User: The target is FAD assembly factor SdhE from Hyphomicrobiales.

Target sequence: MPESILSASSLDTRRRRIAYRAWHRGIREMDLILGQYVDTHIISLGDGELDALEYIMSFEDRDLLTWFTGEVKTPDDVDTPIFKAILKHRETMDFV

Starting minibinder: MSPLLRLLASIIRAVVREARRRGEERSLDELVEDVAIEFIFEVLIRNLPAVEEEARRRGKPPSFGGFFEEYEEPLQELMERLRRRLEAEQ

In silico complex, binder last:
């Protein structure tokens, strides 16, 4: 599947809002973590996965970053398959 | 301010005024953001060939962040200015 941006006309309002908000956080690193995951996956996520993603995105950037870096243990209700997938995607990120 | 951003500002003001006339219950912040999102996606869709060509030139997959970055700072400034102005009109 090509990158989600090439299918932008197929994205519903919910997915468009998620893509926009993923890249408009308050911390550059969080933009990159969430935004790059969304670039690859938003077109293919099902409704349950979108629910989980929106839940993760509802947390403050400071908290999210401490969980993604491992500085603080991720709460059990946040440490979901989507969270793990985002973390795994981060390992492949281009930080430059 | 670019002609595109001036057009966006005009659209947001018209949409918000009409929504308020009809009793819209979403907050001003939500209305402004939703209109901006729909607008920027419309620009993206109209420019997909250029976005794809640029990505090919760079040898990297195209990204939402790359496209949004060109608009990021001026769009946020515009949205904040409009929010303050529209709040003052209440």
């Amino acid at each position: 599947m090509p990158e989600s941006i090439l299918s932008a006309s197929s994205l519903d309002t919910r997915r468009r809002r998620i893509a926009y908000r993923a890249w408009h956080r308050g911390i550059r690193e969080m933009d990159l973590i969430l935004g790059q995951y969304v670039d690859t996956h938003i077109i293919s996520l099902g409704d349950g996965e979108l629910d989980a993603l929106e839940y993760i995105m509802s947390f403050e950037d400071r908290d999210l970053l401490t969980w993604f870096t491992g500085e603080v243990k991720t709460p059990d209700d946040v440490d979901t398959p989507i969270f793990k997938a985002i973390l795994k995607h981060r390992e492949t990120m281009d930080f430059v | 301010m670019s002609p595109l951003l001036r057009l966006l500002a005009s659209i947001i003001r018209a949409v918000v005024r009409e929504a308020r006339r009809r009793g819209e219950e979403r907050s001003l912040d939500e209305l402004v953001e939703d209109v901006a999102i729909e607008f920027i996606f419309e620009v993206l869709i109209r420019n997909l060939p250029a976005v794809e060509e640029e990505a090919r030139r760079r040898g990297k997959p195209p990204s939402f962040g790359g496209f949004f970055e060109e608009y990021e700072e001026p769009l946020q400034e515009l949205m904040e200015r409009l929010r303050r102005r529209l709040e003052a009109e209440q």

Model: All structures and binding effects here are computed predictions, not experimental findings.

User: In the first trial, how does F41Y with F64N rank against the starting binder? Phe41 touches target Ala8 and Arg16. Phe64 contacts target Ser4, Ile5, Leu11, Ala19 and Asp39, with a backbone hydrogen bond to Asp39.

Model: Far below it in predicted binding, with no reliable bound arrangement. Small, polar asparagine probably cannot replace a ring among those mostly nonpolar neighbors, though either change could be responsible.

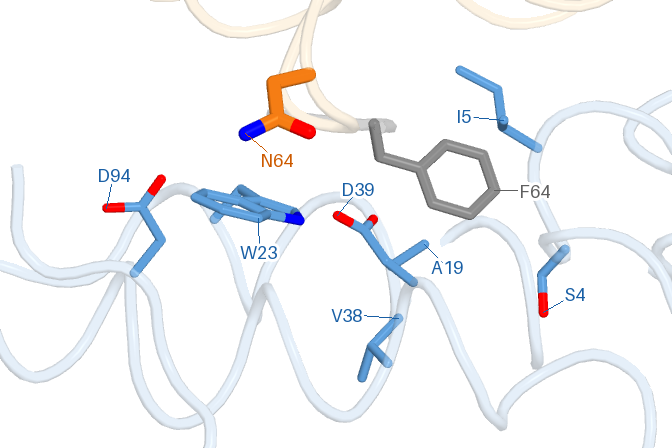
F64N overlaid on the earlier pose, with the old side chain gray, the new orange, and target residues, including Ile5 and Asp39, blue. The close-ups each come from a single predicted structure, whose polar contacts are dashed; the text follows the consensus of the predictions, so the two can differ.

User: Is F41N with E52V a gain-of-binding variant? Both sit in binder helix 2, where Phe41 meets target Ala8 and Arg16, and Glu52 meets target Leu6.

Model: No, it loses much of its predicted binding, and its placement is uncertain. Losing the ring's packing is a plausible cause, but the changes are not separated.

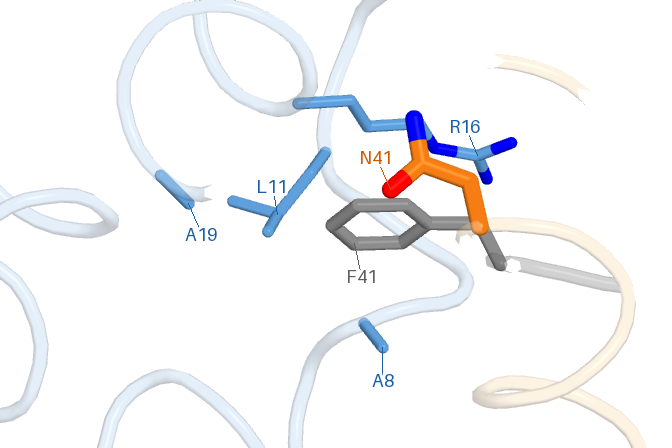
F41N overlaid on the earlier pose, near target Ala8 and Arg16.

User: How does binding shift with F41Y and P62N? Phe41 lies against target Ala8 and Arg16, and the binder's loop residue Pro62 against target Ile5 and Leu6.

Model: It is predicted to shift sharply downward, and no convincing complex emerges. Tyrosine's hydroxyl may fit poorly, or the loop may need proline's rigidity.

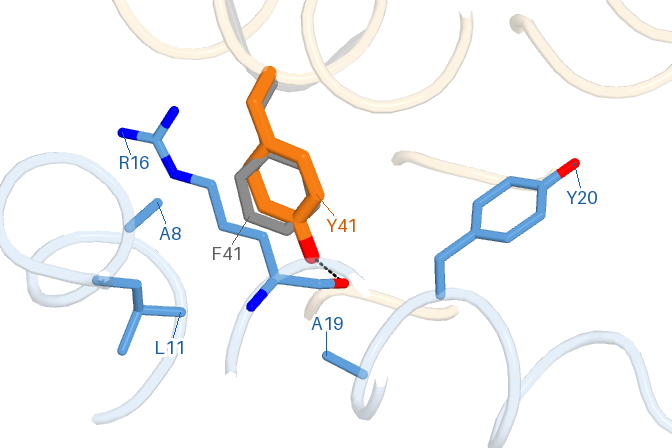
F41Y beside target Ala8, Leu11 and Arg16.

User: Where does I45N with V51S rank? In helix 2, Ile45 rests on target Ala8 and Ser9, while Val51 grazes target Ile5.

Model: Far below the start in the predictions. Asn45 hydrogen-bonds to the backbone of target Ser9 but leaves Ala8, and binder Ser51 and Leu44 lose touch with target Ile5. The polar bond seems a poor trade for nonpolar packing.

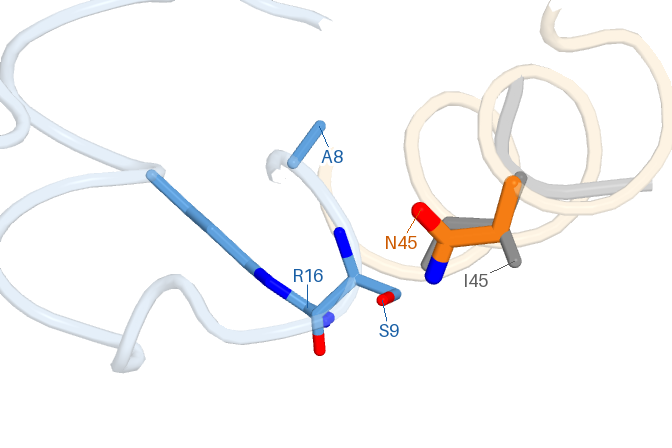
I45N beside target Ala8, Ser9 and Arg16.

User: Does E72R with Q76I gain binding? In helix 3, Glu72 brushes target His24, and Gln76 hydrogen-bonds to target Tyr20.

Model: Yes, it gains predicted binding and becomes the current lead. Arg72 forms a salt bridge with target Asp31, lies against His24 and hydrogen-bonds to the backbones of Trp23 and Arg25. Ile76 trades the Tyr20 bond for contact with target His24. Arginine's reach and positive charge appear to suit this patch, although both changes arrive together.

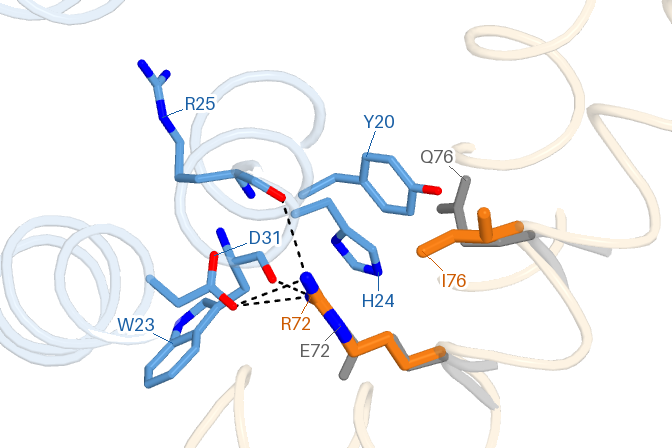
E72R and Q76I with target Tyr20, Trp23, His24, Arg25 and Asp31.

User: Which way, if any, does binding move with M1Q and I76Q? The binder's terminal Met1 has no lasting target contact, and Ile76 touches target His24.

Model: Predicted binding moves upward, making this the current lead, with Arg72 retained. Gln1 makes no stable contact and the restored Gln76 only skims target His24, so contacts do not explain the gain. It does suggest that the earlier improvement does not depend on Ile76.

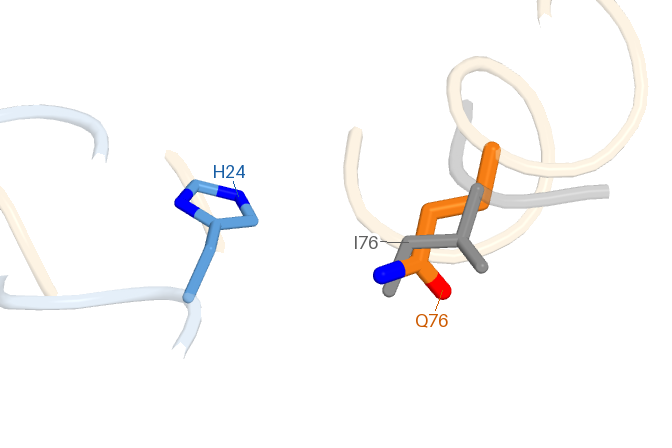
I76Q beside target His24.

User: How does E70A rank against the current lead? Glu70, in helix 3, has no regular partner on the target.

Model: About level in predicted binding, so it is not kept. Ala70 also lacks a partner, which may explain the tolerance, although Arg72's bonds to the target backbone and Phe41's contact with target Ala8 drop out.

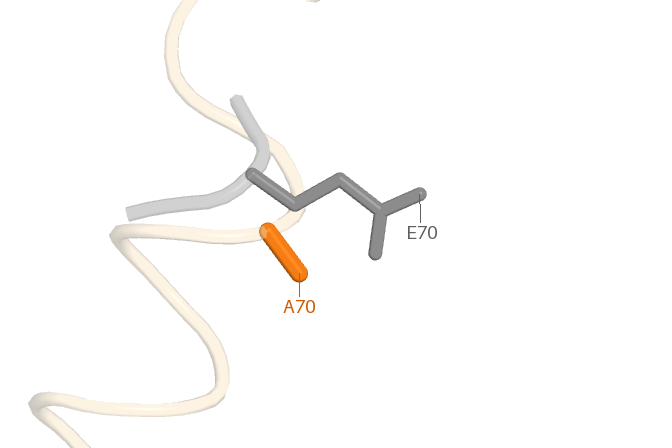
E70A, with no target residue close enough to draw.

User: Should E38D with R72N count as a gain? Glu38, in helix 2, pairs with target Arg16, while Arg72 engages target Trp23, His24, Arg25 and Asp31.

Model: No, it is expected to lose binding. Asp38 loses its salt bridge, and Asn72 offers just a hydrogen bond to target His24. Both side chains may be too short, and asparagine lacks the charge. New bridges from binder Glu42 to target Arg16 and binder Asp34 to target Arg21 apparently cannot compensate.

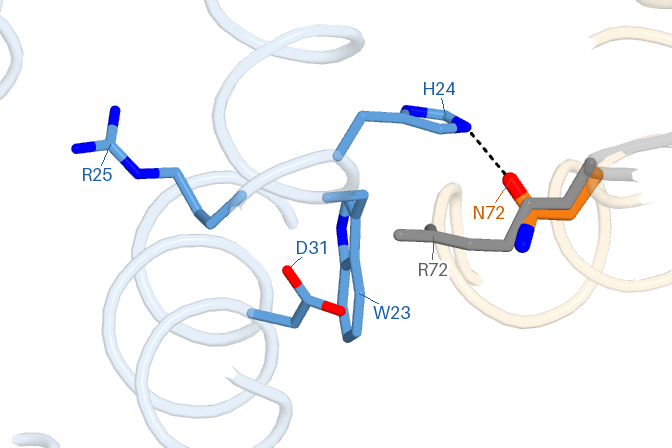
R72N near target Trp23, His24, Arg25 and Asp31.

User: How does binding shift with F41N and F68V? Phe41 contacts target Ala8 and Arg16, and Phe68, in helix 3, sits against target Tyr20, Trp23 and His24.

Model: Steeply downward in the prediction, with no dependable docking. Removing both rings probably strips away too much packing surface.

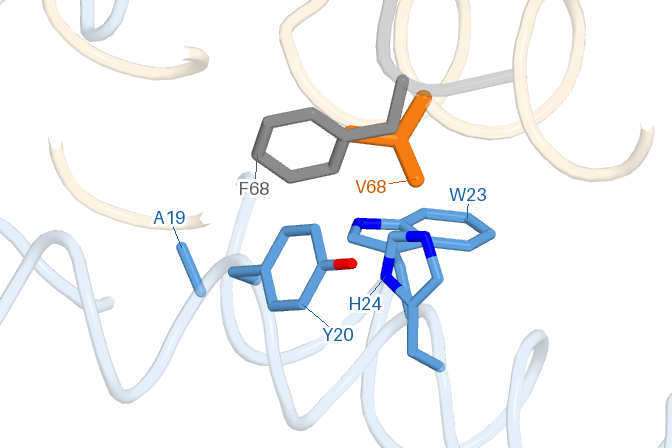
F68V near target Tyr20, Trp23 and His24.

User: Where does I45G alone rank? It removes the side chain resting on target Ala8 and Ser9.

Model: Far below the current lead in computed binding. Gly45 hardly reaches target Ser9, binder Phe41 and Leu44 lose target Ala8, and Leu44 also loses target Ile5. Isoleucine's nonpolar bulk likely supports this whole patch, consistent with the asparagine trial. Glycine may also loosen the helix.

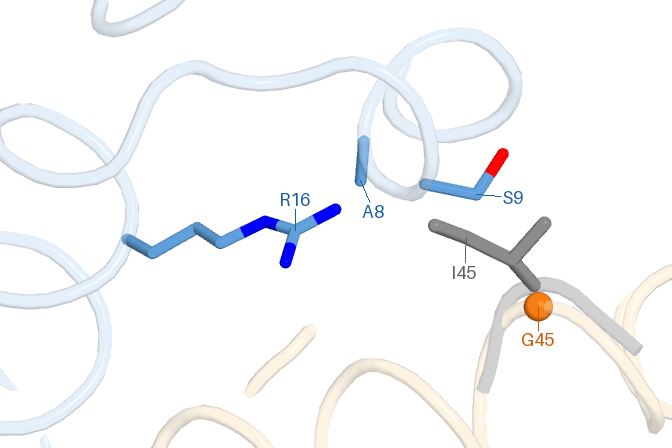
I45G near target Ala8, Ser9 and Arg16.

User: Is R85E a gain-of-binding change? Arg85 sits late in helix 3, without persistent target contact.

Model: Yes, a gain is predicted, and it joins Gln1 and Arg72 in the current lead. Glu85 makes no lasting contact either, and Arg72 loses its bond to target Arg25, so the contacts offer no explanation. An effect on overall charge or helix stability is possible.

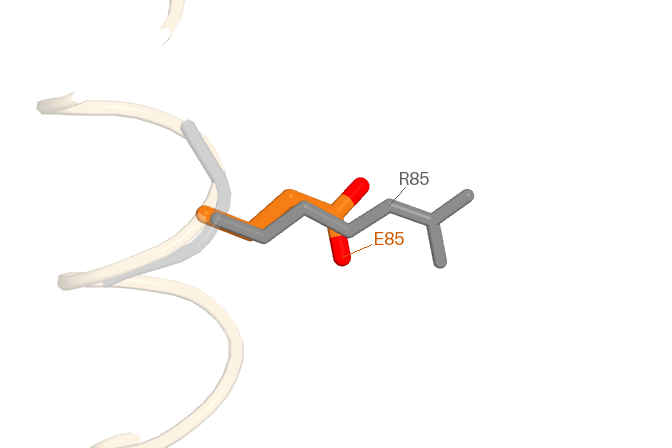
R85E, with no target residue within drawing range.

User: What happens to binding with F68L? Phe68 lies against target Tyr20, Trp23 and His24.

Model: Modelled binding falls a long way. Leu68 keeps only Trp23 of those partners, and binder Leu44 and Ile45 lose target Ala8. This aromatic patch seems to need a broad, flat ring, which neither leucine nor valine supplies.

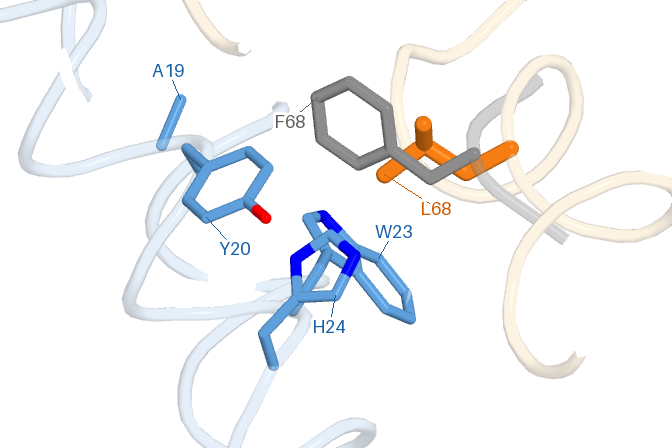
F68L near target Tyr20, Trp23 and His24.

User: How does F64L with R72E rank? Phe64, in helix 3, nestles among target Ser4, Ile5, Leu11, Ala19 and Asp39. Arg72 engages target Trp23, His24 and Asp31, close to the like-charged Arg28.

Model: Far below the current lead, by prediction. Leu64 retains only packing against target Asp39, while Glu72 still touches target His24 but brings negative charge near Asp31. Lost packing and repulsion could both contribute.

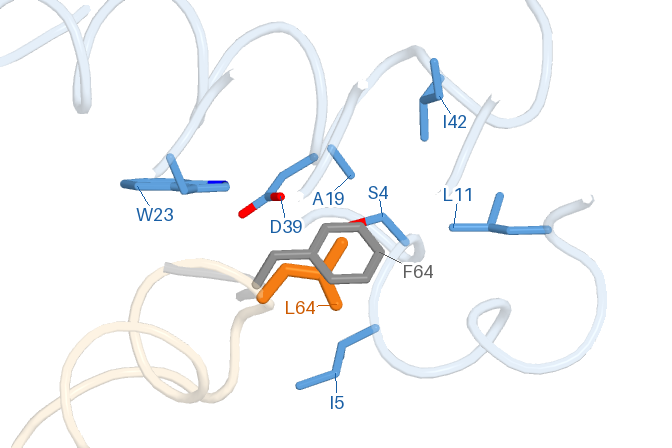
F64L among target Ile5, Leu11, Ala19 and Asp39.

User: Does I40M with F41Y gain binding? In helix 2, Ile40 grazes target Tyr20, and Phe41 now rests on target Arg16.

Model: No, the predicted loss is large. Tyr41 keeps target Arg16, but Met40 has no stable contact, Leu44 loses target Ala8, and Pro62 loses target Leu6. Every Tyr41 variant so far fares badly, suggesting that the hydroxyl is hard to accommodate, though each carries another change.

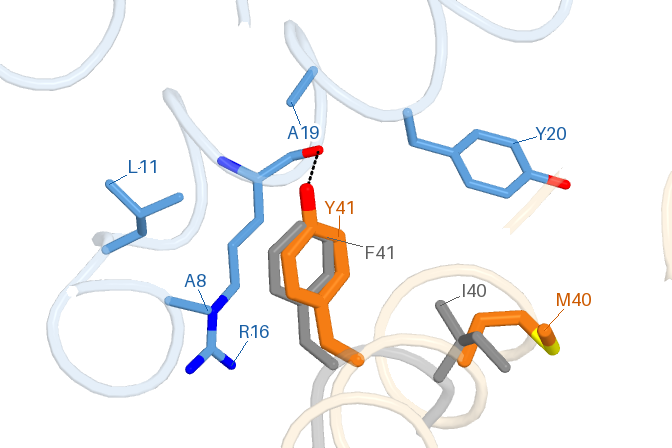
F41Y and I40M near target Ala8, Arg16 and Tyr20.

User: How does binding shift with I37Y and P61A? Ile37, in helix 2, touches target Arg16, Arg17 and Tyr20, while the loop's Pro61 brushes target Glu3.

Model: Strongly downward in the prediction, leaving no trustworthy complex. Tyrosine may crowd the space isoleucine fills, though a looser loop could also matter.

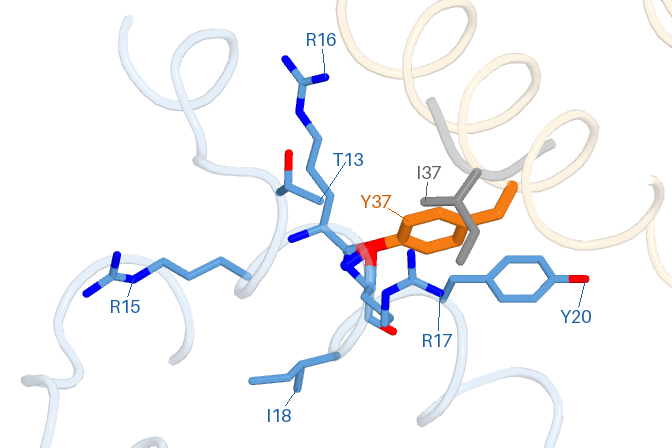
I37Y near target Arg16, Arg17 and Tyr20.

User: Where does F64L with M79V rank? Phe64 contacts target Ser4, Ile5, Leu11, Ala19 and Asp39, and Met79, further along helix 3, just reaches target Tyr20.

Model: Far below the current lead in expected binding. Leu64 holds only target Ser4 and Ile5, and Val79 has no lasting contact. A new salt bridge from binder Glu69 to target Arg28 does not rescue it. Both Leu64 variants shed contacts, suggesting that leucine underfills this site.

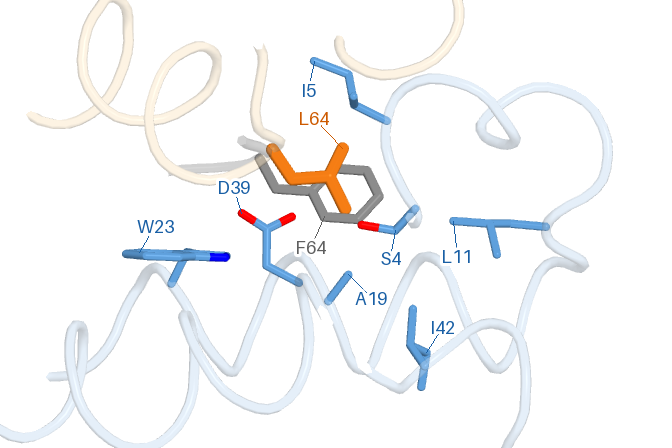
F64L with target Ser4, Ile5, Ala19 and Asp39.

User: Which design is best overall, and what does this target want?

Model: The best carries M1Q, E72R and R85E, and is predicted to bind far better than the start, with a confidently modelled interface.

Final sequence: QSPLLRLLASIIRAVVREARRRGEERSLDELVEDVAIEFIFEVLIRNLPAVEEEARRRGKPPSFGGFFEEYREPLQELMERLRRELEAEQ

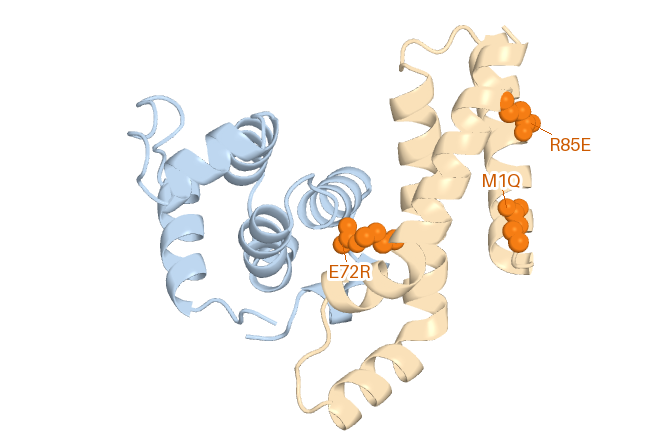
The final complex, with the target pale blue, the binder pale orange and side chains differing from the start as orange spheres.

The predictions favor a nonpolar core on binder helices 2 and 3. The clearest evidence, from single changes, supports an aromatic Phe68 against target Tyr20, Trp23 and His24, and a bulky Ile45 against target Ala8 and Ser9. Paired changes also point to keeping binder Phe64, Phe41, Ile37 and perhaps Pro62.

Around that core, they favor complementary charges: binder Glu33, Asp34 and Glu38 facing target Arg21, Arg17 and Arg16, respectively, and a long, positive Arg72 reaching target Asp31. Away from the interface, binder Glu85 is favored for reasons that remain unclear.

They argue against shrinking the binder's core side chains or making them polar, placing tyrosine at positions 37 or 41, and setting a negative charge beside target Asp31.